# Minibinder variants against a Kp4 domain-containing protein

The starting design was a 63-residue minibinder with three helices, and it had no reliably predicted position on its target, a killer toxin Kp4 domain-containing protein from Dikarya. All structures and binding effects here were computed rather than measured, and may be mistaken.

Target sequence: MKFFGTLALFATVASVSAKSCKSGGIYCGQSLLNRGNYHNHIVDVLQENNQPTDEAHIDNSLFDCGGGGSITLQMYCANGCGGVGSTEDDYCIDN

Starting design: QELPQEAQEFADYLVQRFNEQNGQQGQSQRQRRRQRRFIQRQIRRYPRRYEEKYREYLREQAA

Predicted structure:
């Protein structure tokens, strides 16, 4: 739920020494969460783009990494994303 | 820098396919251009990922 009496969906990214995503890379949310504490950042970007913020959209949306931890929403992958754990760009699985 | 028309048509096919899977319709021209450019970039960088889908696209064009 919300913290410090603020009912916003933002949880702090405090206390995590996150590894910034590599500028120019394409990451699904799962990959970003594996790299660091991106949860609140992903939620913010989804909300800015009028997207749902449920677990599926958090995990399976594709983001372009702009450097310094910035991310820009590219697409949602209804069938999930692939490439997690590789050095290549992530992608939408297509069935 | 710019891809041949055939590559643009295939990218448009993929953008439409993904958006249909998401249930999204009526996107602006600007949004569709952005998605096309993103997909074109991915096809250039990872062409083998899209070979089977390209064959499927060609079959649909022939039908």
């Amino acid at each position: 739920m919300k913290f410090f009496g603020t009912l916003a969906l933002f949880a702090t990214v405090a206390s995590v020494s996150a590894k910034s995503c590599k500028s120019g890379g394409i990451y699904c949310g799962q990959s970003l969460l594996n790299r660091g504490n991106y949860h609140n950042h992903i939620v913010d970007v989804l909300q800015e783009n009028n997207q749902p913020t449920d677990e599926a959209h958090i995990d399976n949306s594709l983001f372009d990494c702009g450097g310094g931890g910035s991310i820009t929403l590219q697409m949602y992958c209804a069938n999930g994303c692939g490439g997690v754990g590789s050095t290549e760009d992530d992608y939408c699985i297509d069935n | 820098q710019e891809l041949p028309q055939e590559a643009q048509e295939f990218a448009d096919y993929l953008v439409q396919r993904f958006n249909e899977q998401n249930g999204q319709q009526g996107q602006s021209q600007r949004q569709r251009r952005r998605q096309r450019r993103f997909i074109q970039r991915q096809i250039r960088r990872y062409p083998r990922r899209y070979e089977e889908k390209y064959r499927e696209y060609l079959r649909e064009q022939a039908a």

Each design was made from, and compared with, the best one so far, called the template. Mutated positions always belong to the binder.

## The binder's helices and connecting loops

The pairing of Q to K at position 21 with Q to H at position 24 was worth a look, because it impaired predicted binding. These sites lay in the first helix and the following loop. Neither design could be placed reliably on the target, and the two mutations' effects could not be separated.

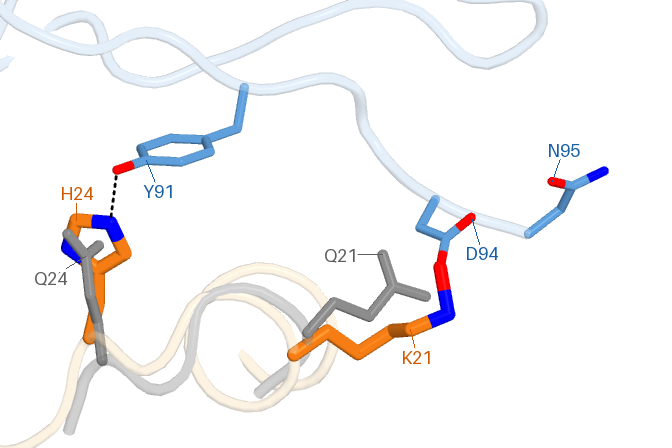
Q to K at position 21 and Q to H at position 24 near target Y91, D94 and N95, with the old binder laid onto the new pose (old side chains gray, new ones orange, target residues blue). Dashes in these pictures mark polar contacts in a single prediction; a bond that most other predictions lack is treated as absent in the text.

The model said Y to R at position 46 weakened the interface. An aromatic loop residue became flexible and positively charged, but with both poses uncertain, no contact explained the loss.

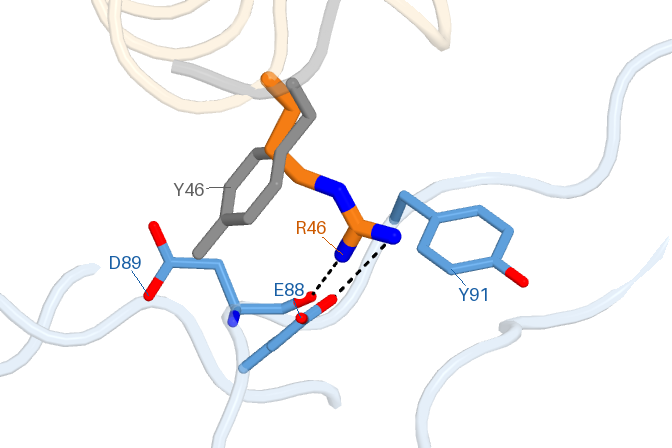
Y to R at position 46, with target E88, D89 and Y91.

The thing to know about N to I at position 22 was that it weakened the predicted interaction. Isoleucine removed an amide capable of hydrogen bonding from the first helix, and the binder still had no settled placement.

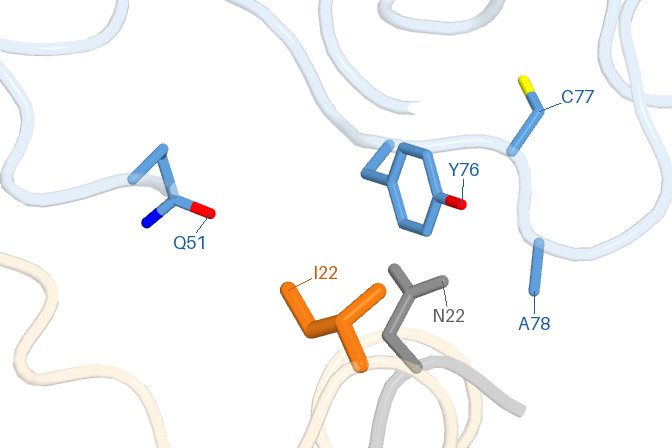
N to I at position 22, with target Q51, Y76, C77 and A78.

With F to M at position 38, the modelled interaction suffered. A rigid ring in the second helix gave way to a flexible hydrophobic chain, though neither pose was dependable enough to show why that mattered.

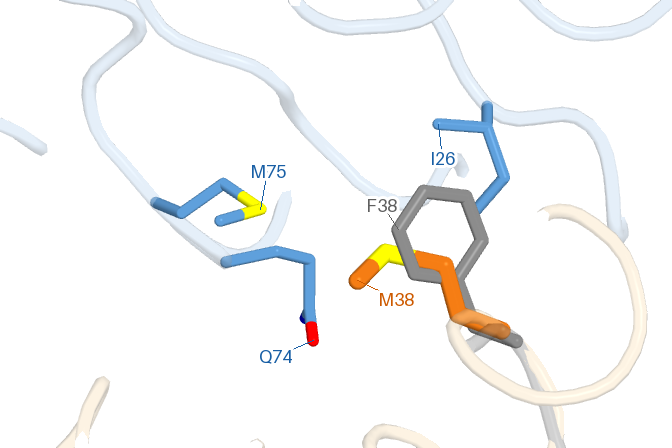
F to M at position 38 near target I26, Q74 and M75, with the old binder laid onto the new pose.

The variant with R to Y at position 49 was predicted to be a weaker binder than the template. The third helix lost a positive charge, and the pose stayed unresolved. The starting design remained the template.

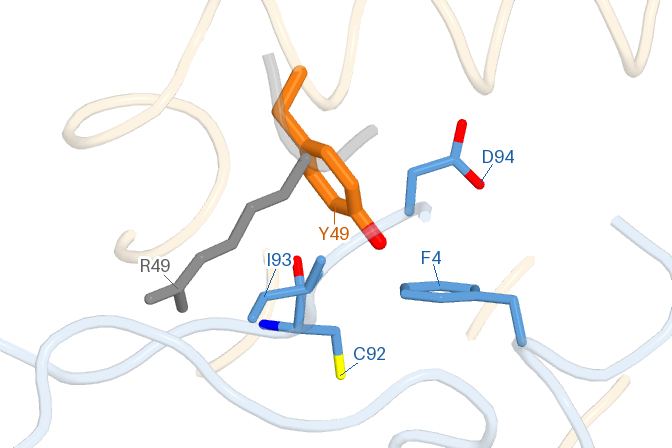
R to Y at position 49 near target F4, C92, I93 and D94, with the old binder laid onto the new pose.

## Target M75 and the acidic loop

Once I to M at position 39 was made, the binder was expected to grip the target far more tightly than the template did. A well-defined pose appeared, in which M39, in the second helix, rested against target M75. Methionine is longer than isoleucine and unbranched, so it may have reached this hydrophobic strand residue more easily. This design became the template.

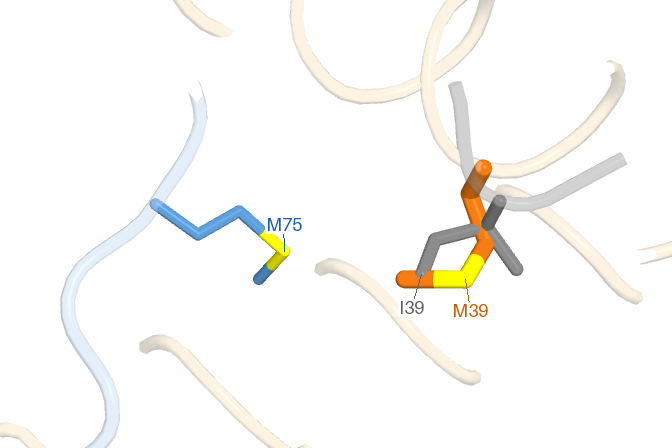
I to M at position 39, with target M75.

R to S at position 49 merited a look, because it severely impaired predicted binding. In the template, R49 formed a salt bridge with target E88, hydrogen-bonded to the backbone of target D89 and lay against target Y91. With serine, the pose became uncertain. This acidic loop probably called for arginine's reach and charge, a combination that neither serine nor the earlier tyrosine offered.

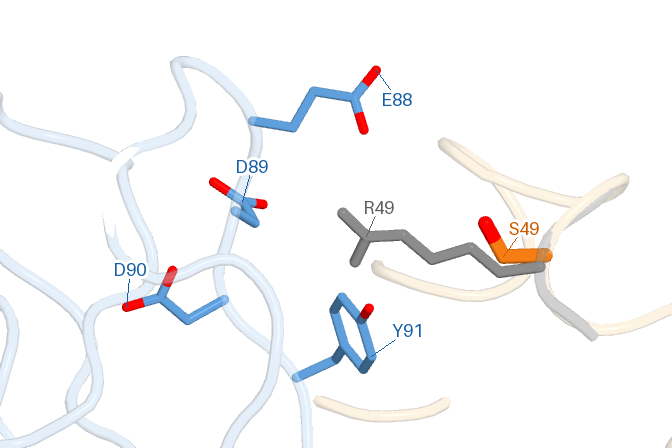
R to S at position 49 near target E88, D89, D90 and Y91, with the variant laid onto the earlier design's pose.

According to the model, Y to F at position 46 greatly weakened the interface. Binder Y46 had leaned on target E88 and D89, hydrogen-bonding to both the side chain and backbone of D89, whereas the variant had no dependable pose. Phenylalanine lacks only the hydroxyl, which suggested that a ring alone was not enough beside this polar loop.

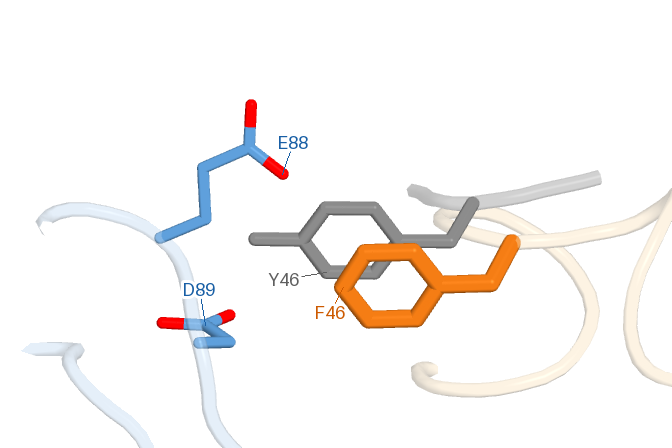
Y to F at position 46, with target E88 and D89.

The point about N to F at position 22 was that it weakened the computed interaction. Binder N22 had touched target Y76 and hydrogen-bonded to the target backbone at Y76 and A78. Phenylalanine kept only the packing, and neighboring binder Q21 lost its hydrogen bonds to target N79 and D94. A small amide seemed to suit this exposed backbone better than a hydrophobic group, consistent with the earlier isoleucine result.

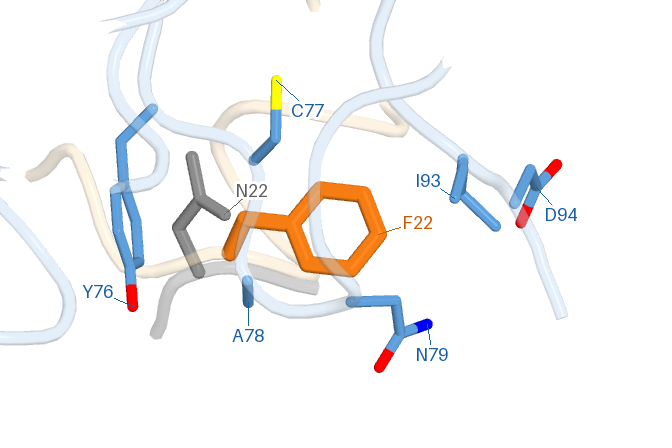
N to F at position 22, with target Y76, A78, N79 and D94.

With K to Y at position 53, the predicted interaction suffered badly. K53, in the third helix, had formed a salt bridge with target D94, and the tyrosine variant could not be placed with confidence. Losing the charge pair was the likely cause.

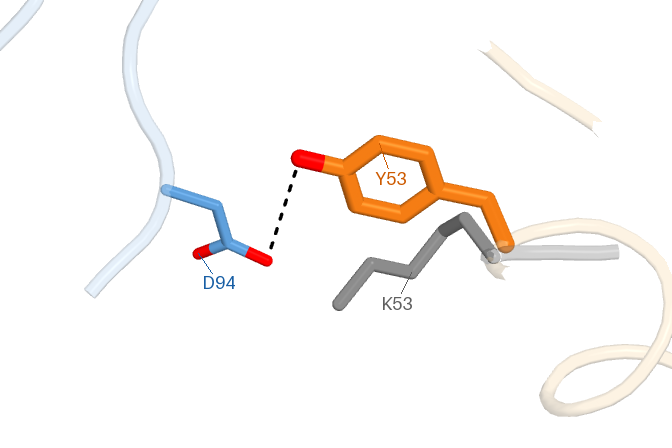
K to Y at position 53, with target D94.

The variant with Y to H at position 46 was modelled as a weaker binder than the template. Histidine kept packing and a hydrogen bond with target D89, but lost the bond to its backbone and the contact with target E88. Binder R45 gained a hydrogen bond to the backbone of target G24. The smaller polar ring appeared to do only part of tyrosine's job.

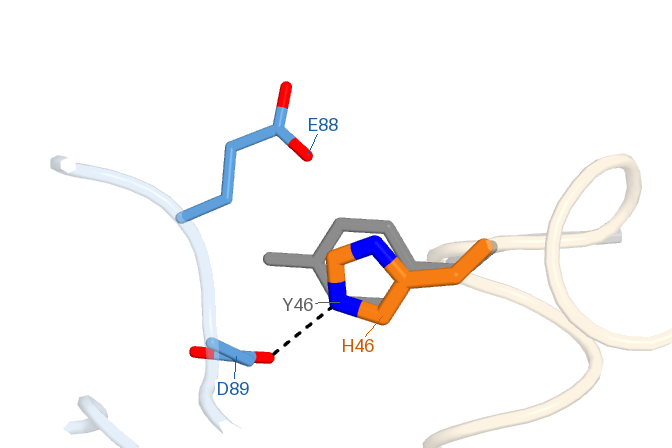
Y to H at position 46, with target E88 and D89.

## The first helix and its surroundings

Once Q to N at position 21 was made, the binder was expected to hold the target far more loosely than the template did. Q21 had hydrogen-bonded to target N79 and D94, and the variant had no reliable pose. Asparagine carries the same amide on a chain one carbon shorter, so reach was probably what mattered.

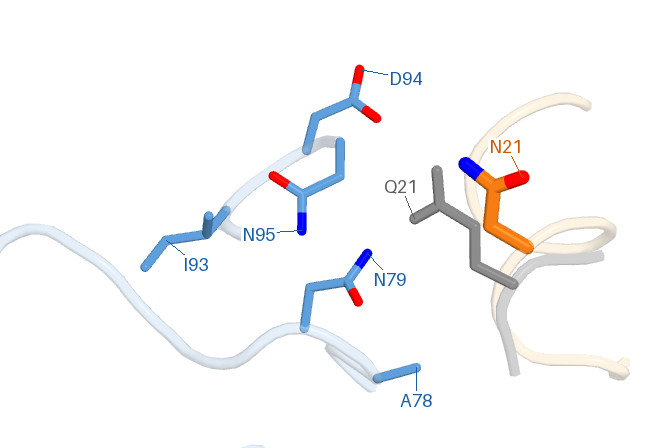
Q to N at position 21, with target A78, N79, D94 and N95.

F to Q at position 18 was worth a look, because it greatly improved predicted binding. F18, in the first helix, had packed against target M75, C92 and D94. Glutamine kept the first two contacts and added a hydrogen bond to the backbone of target Y76, while binder R45 gained one to the backbone of target G24. A slimmer, polar side chain may have fitted better than a ring in a spot bordered by backbone and an aspartate. This design became the template, carrying Q18 and M39.

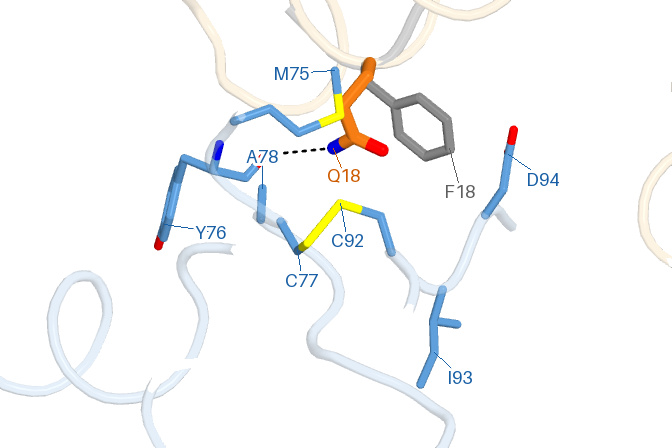
F to Q at position 18, with target M75, Y76, C92 and D94.

The model said N to W at position 22, together with Q to F at position 42, greatly weakened the interface. Binder N22 had bonded to the target backbone at Y76 and A78, and Q42, in the second helix, to target D89. The variant adopted a different pose. Its W22 lay against target K19, C21, Y27 and R35, with a backbone hydrogen bond to K19, and its F42 met target V84, Y91 and I93. Trading both amides for bulky rings may have disfavored the original fit, but neither mutation could be blamed alone.

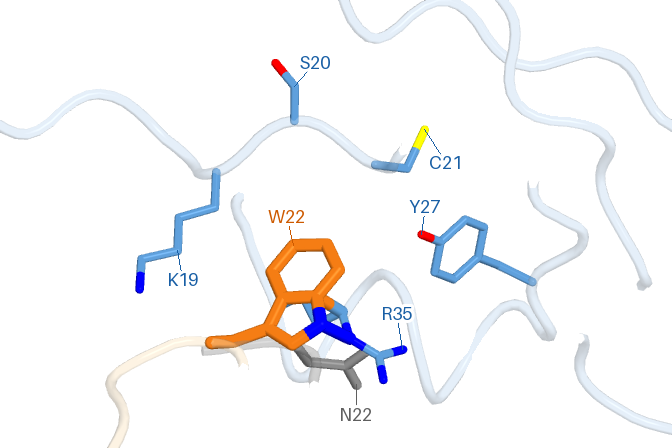
N to W at position 22 near target K19, C21, Y27 and R35, with the old binder laid onto the new pose.

## The target's strands and their flanks

The thing to know about Q to L at both positions 27 and 31 was that the pair strengthened the predicted interaction. Neither glutamine had made a lasting target contact. L27, in the loop, only grazed target Q51, and L31, in the second helix, brushed target N49, Q51, L73 and Q74.

Elsewhere, binder V15 gained packing against target M75, binder Q24 settled against target Y76, and binder R34 hydrogen-bonded to target N49. Binder R17 stopped packing against target D94, and the hydrogen bonds from binder Q18 to the target Y76 backbone and from binder Q21 to target N79 disappeared. The benefit may have come from this readjustment more than from the leucines' own light contacts, and neither could be credited separately. Both joined the template.

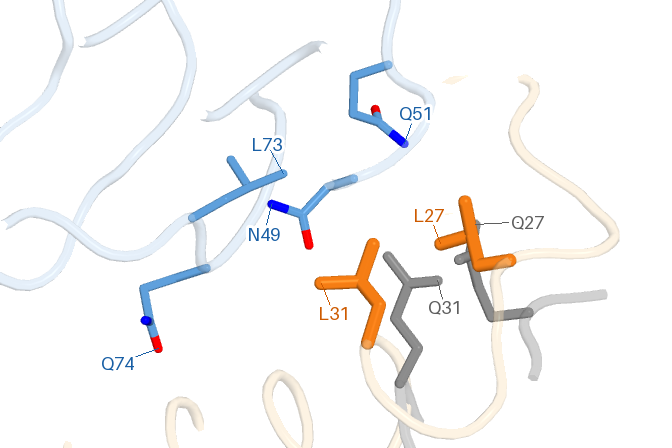
Q to L at positions 27 and 31, with target N49, Q51, L73 and Q74.

With F to T at position 38 and Y to D at position 46, the computed interaction suffered heavily. Binder F38 had covered target I26, L62, Q74 and M75, while binder Y46 lay against target E88 and D89 and bonded to the D89 backbone. No trustworthy pose remained. Threonine was probably too small for the hydrophobic patch, and aspartate may have been repelled by the acidic loop, but their shares of the loss were unknown.

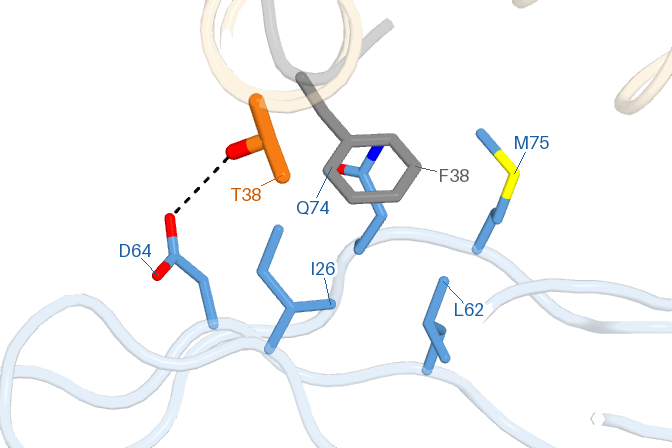
F to T at position 38, with target I26, L62, D64, Q74 and M75.

The variant with Q to H at position 35 was predicted to be a much weaker binder than the template. Q35, in the second helix, had hydrogen-bonded to the backbone of target Q74 and touched target M75. Histidine kept only the M75 contact, perhaps because its ring could not position a polar atom as glutamine did. Binder V15 and R45 also lost their packing against target M75 and D89, respectively. New hydrogen bonds from binder R17 to the target N95 backbone and from binder Q21 to target N79 did not compensate.

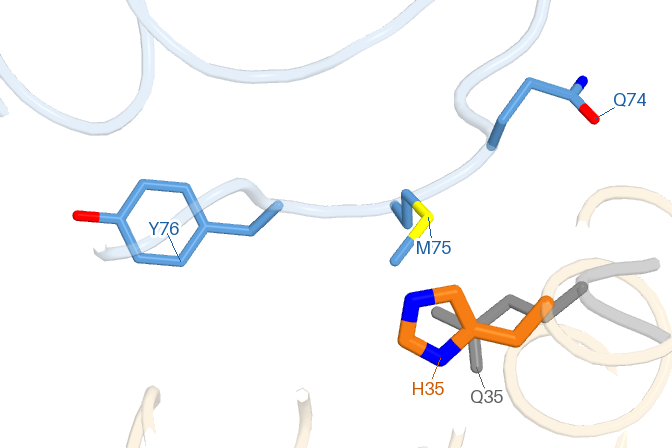
Q to H at position 35, with target Q74, M75 and Y76.

Once F to W at position 38 was made, the binder was expected to grip far more loosely than the template. Tryptophan still covered target I26, L62, Q74 and M75, but binder M39 lost its packing against target M75, as did binder R45 against target D89. The larger ring may have propped the second helix away from the target. Together with the methionine result, this pointed to a need for phenylalanine's shape as well as its hydrophobicity.

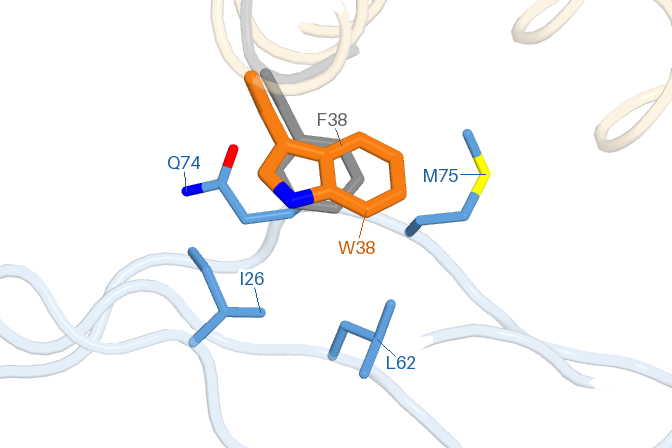
F to W at position 38, with target I26, L62, Q74 and M75.

Y to N at position 46 deserved a look, because it impaired predicted binding. Where tyrosine had engaged target E88 and D89, asparagine made no persistent contact. Binder R45 stopped packing against target D89, and binder R49 lost both its salt bridge with target E88 and its bond to the target D89 backbone. Tyrosine may therefore have steadied its neighbors too. The contacts did not explain why this loss was milder than phenylalanine's on an earlier template.

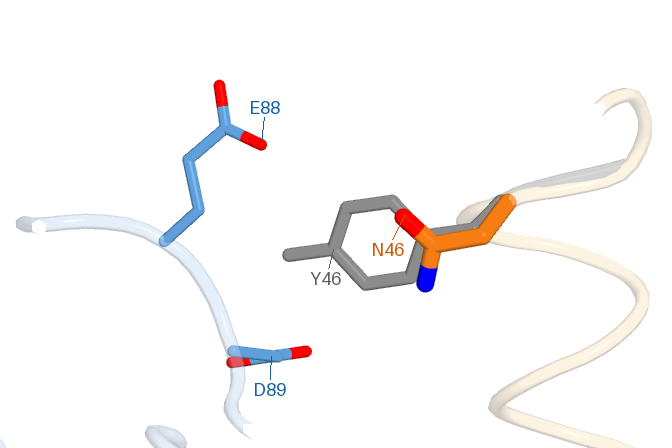
Y to N at position 46, with target E88 and D89.

## The whole interface

The best design overall combined F to Q at position 18, Q to L at positions 27 and 31, and I to M at position 39. It was predicted to bind far better than the starting design, with a confidently modelled interface.

Final design: QELPQEAQEFADYLVQRQNEQNGQQGLSQRLRRRQRRFMQRQIRRYPRRYEEKYREYLREQAA

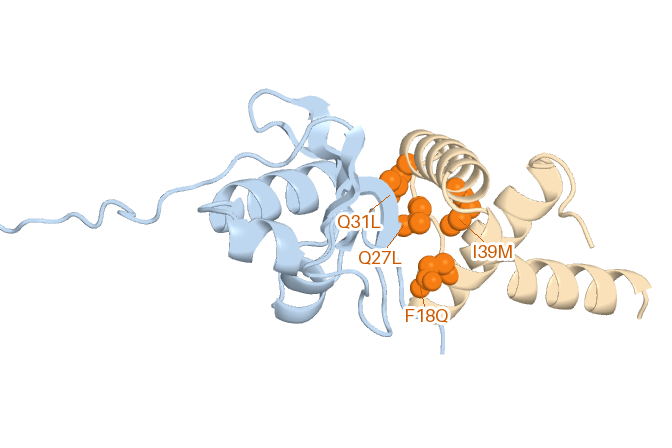
The whole final complex, with the target pale blue, the binder pale orange and the side chains that differ from the start as orange spheres.

The predictions favored a closely fitted hydrophobic center around target M75. Binder V15, Q18, Q35, F38 and M39 all met that residue, with F38 extending over target I26 and L62. Phenylalanine was preferred at position 38, flexible methionine over branched isoleucine at 39, and glutamine over an aromatic ring at 18. At the edge, leucines at 27 and 31 were favored as a pair.

Around that center, the predictions favored amides of suitable length, with binder N22 and Q35 bonding to the target backbone and binder Q21 reaching target D94. The acidic surface was matched by long, positive side chains, with binder R49 at target E88 and binder K53 at target D94. Binder R17, R41 and R45 formed further salt bridges with target D94, D64 and D89, respectively, though they were never varied. Position 46 did best with both the ring and the hydroxyl of tyrosine.

The changes to avoid, by these predictions, were enlarging or removing the ring at position 38, shortening the side chain at 21, placing hydrophobic residues at 22 or histidine at 35, replacing the tyrosine at 46, and removing the positive charge at 49 or 53.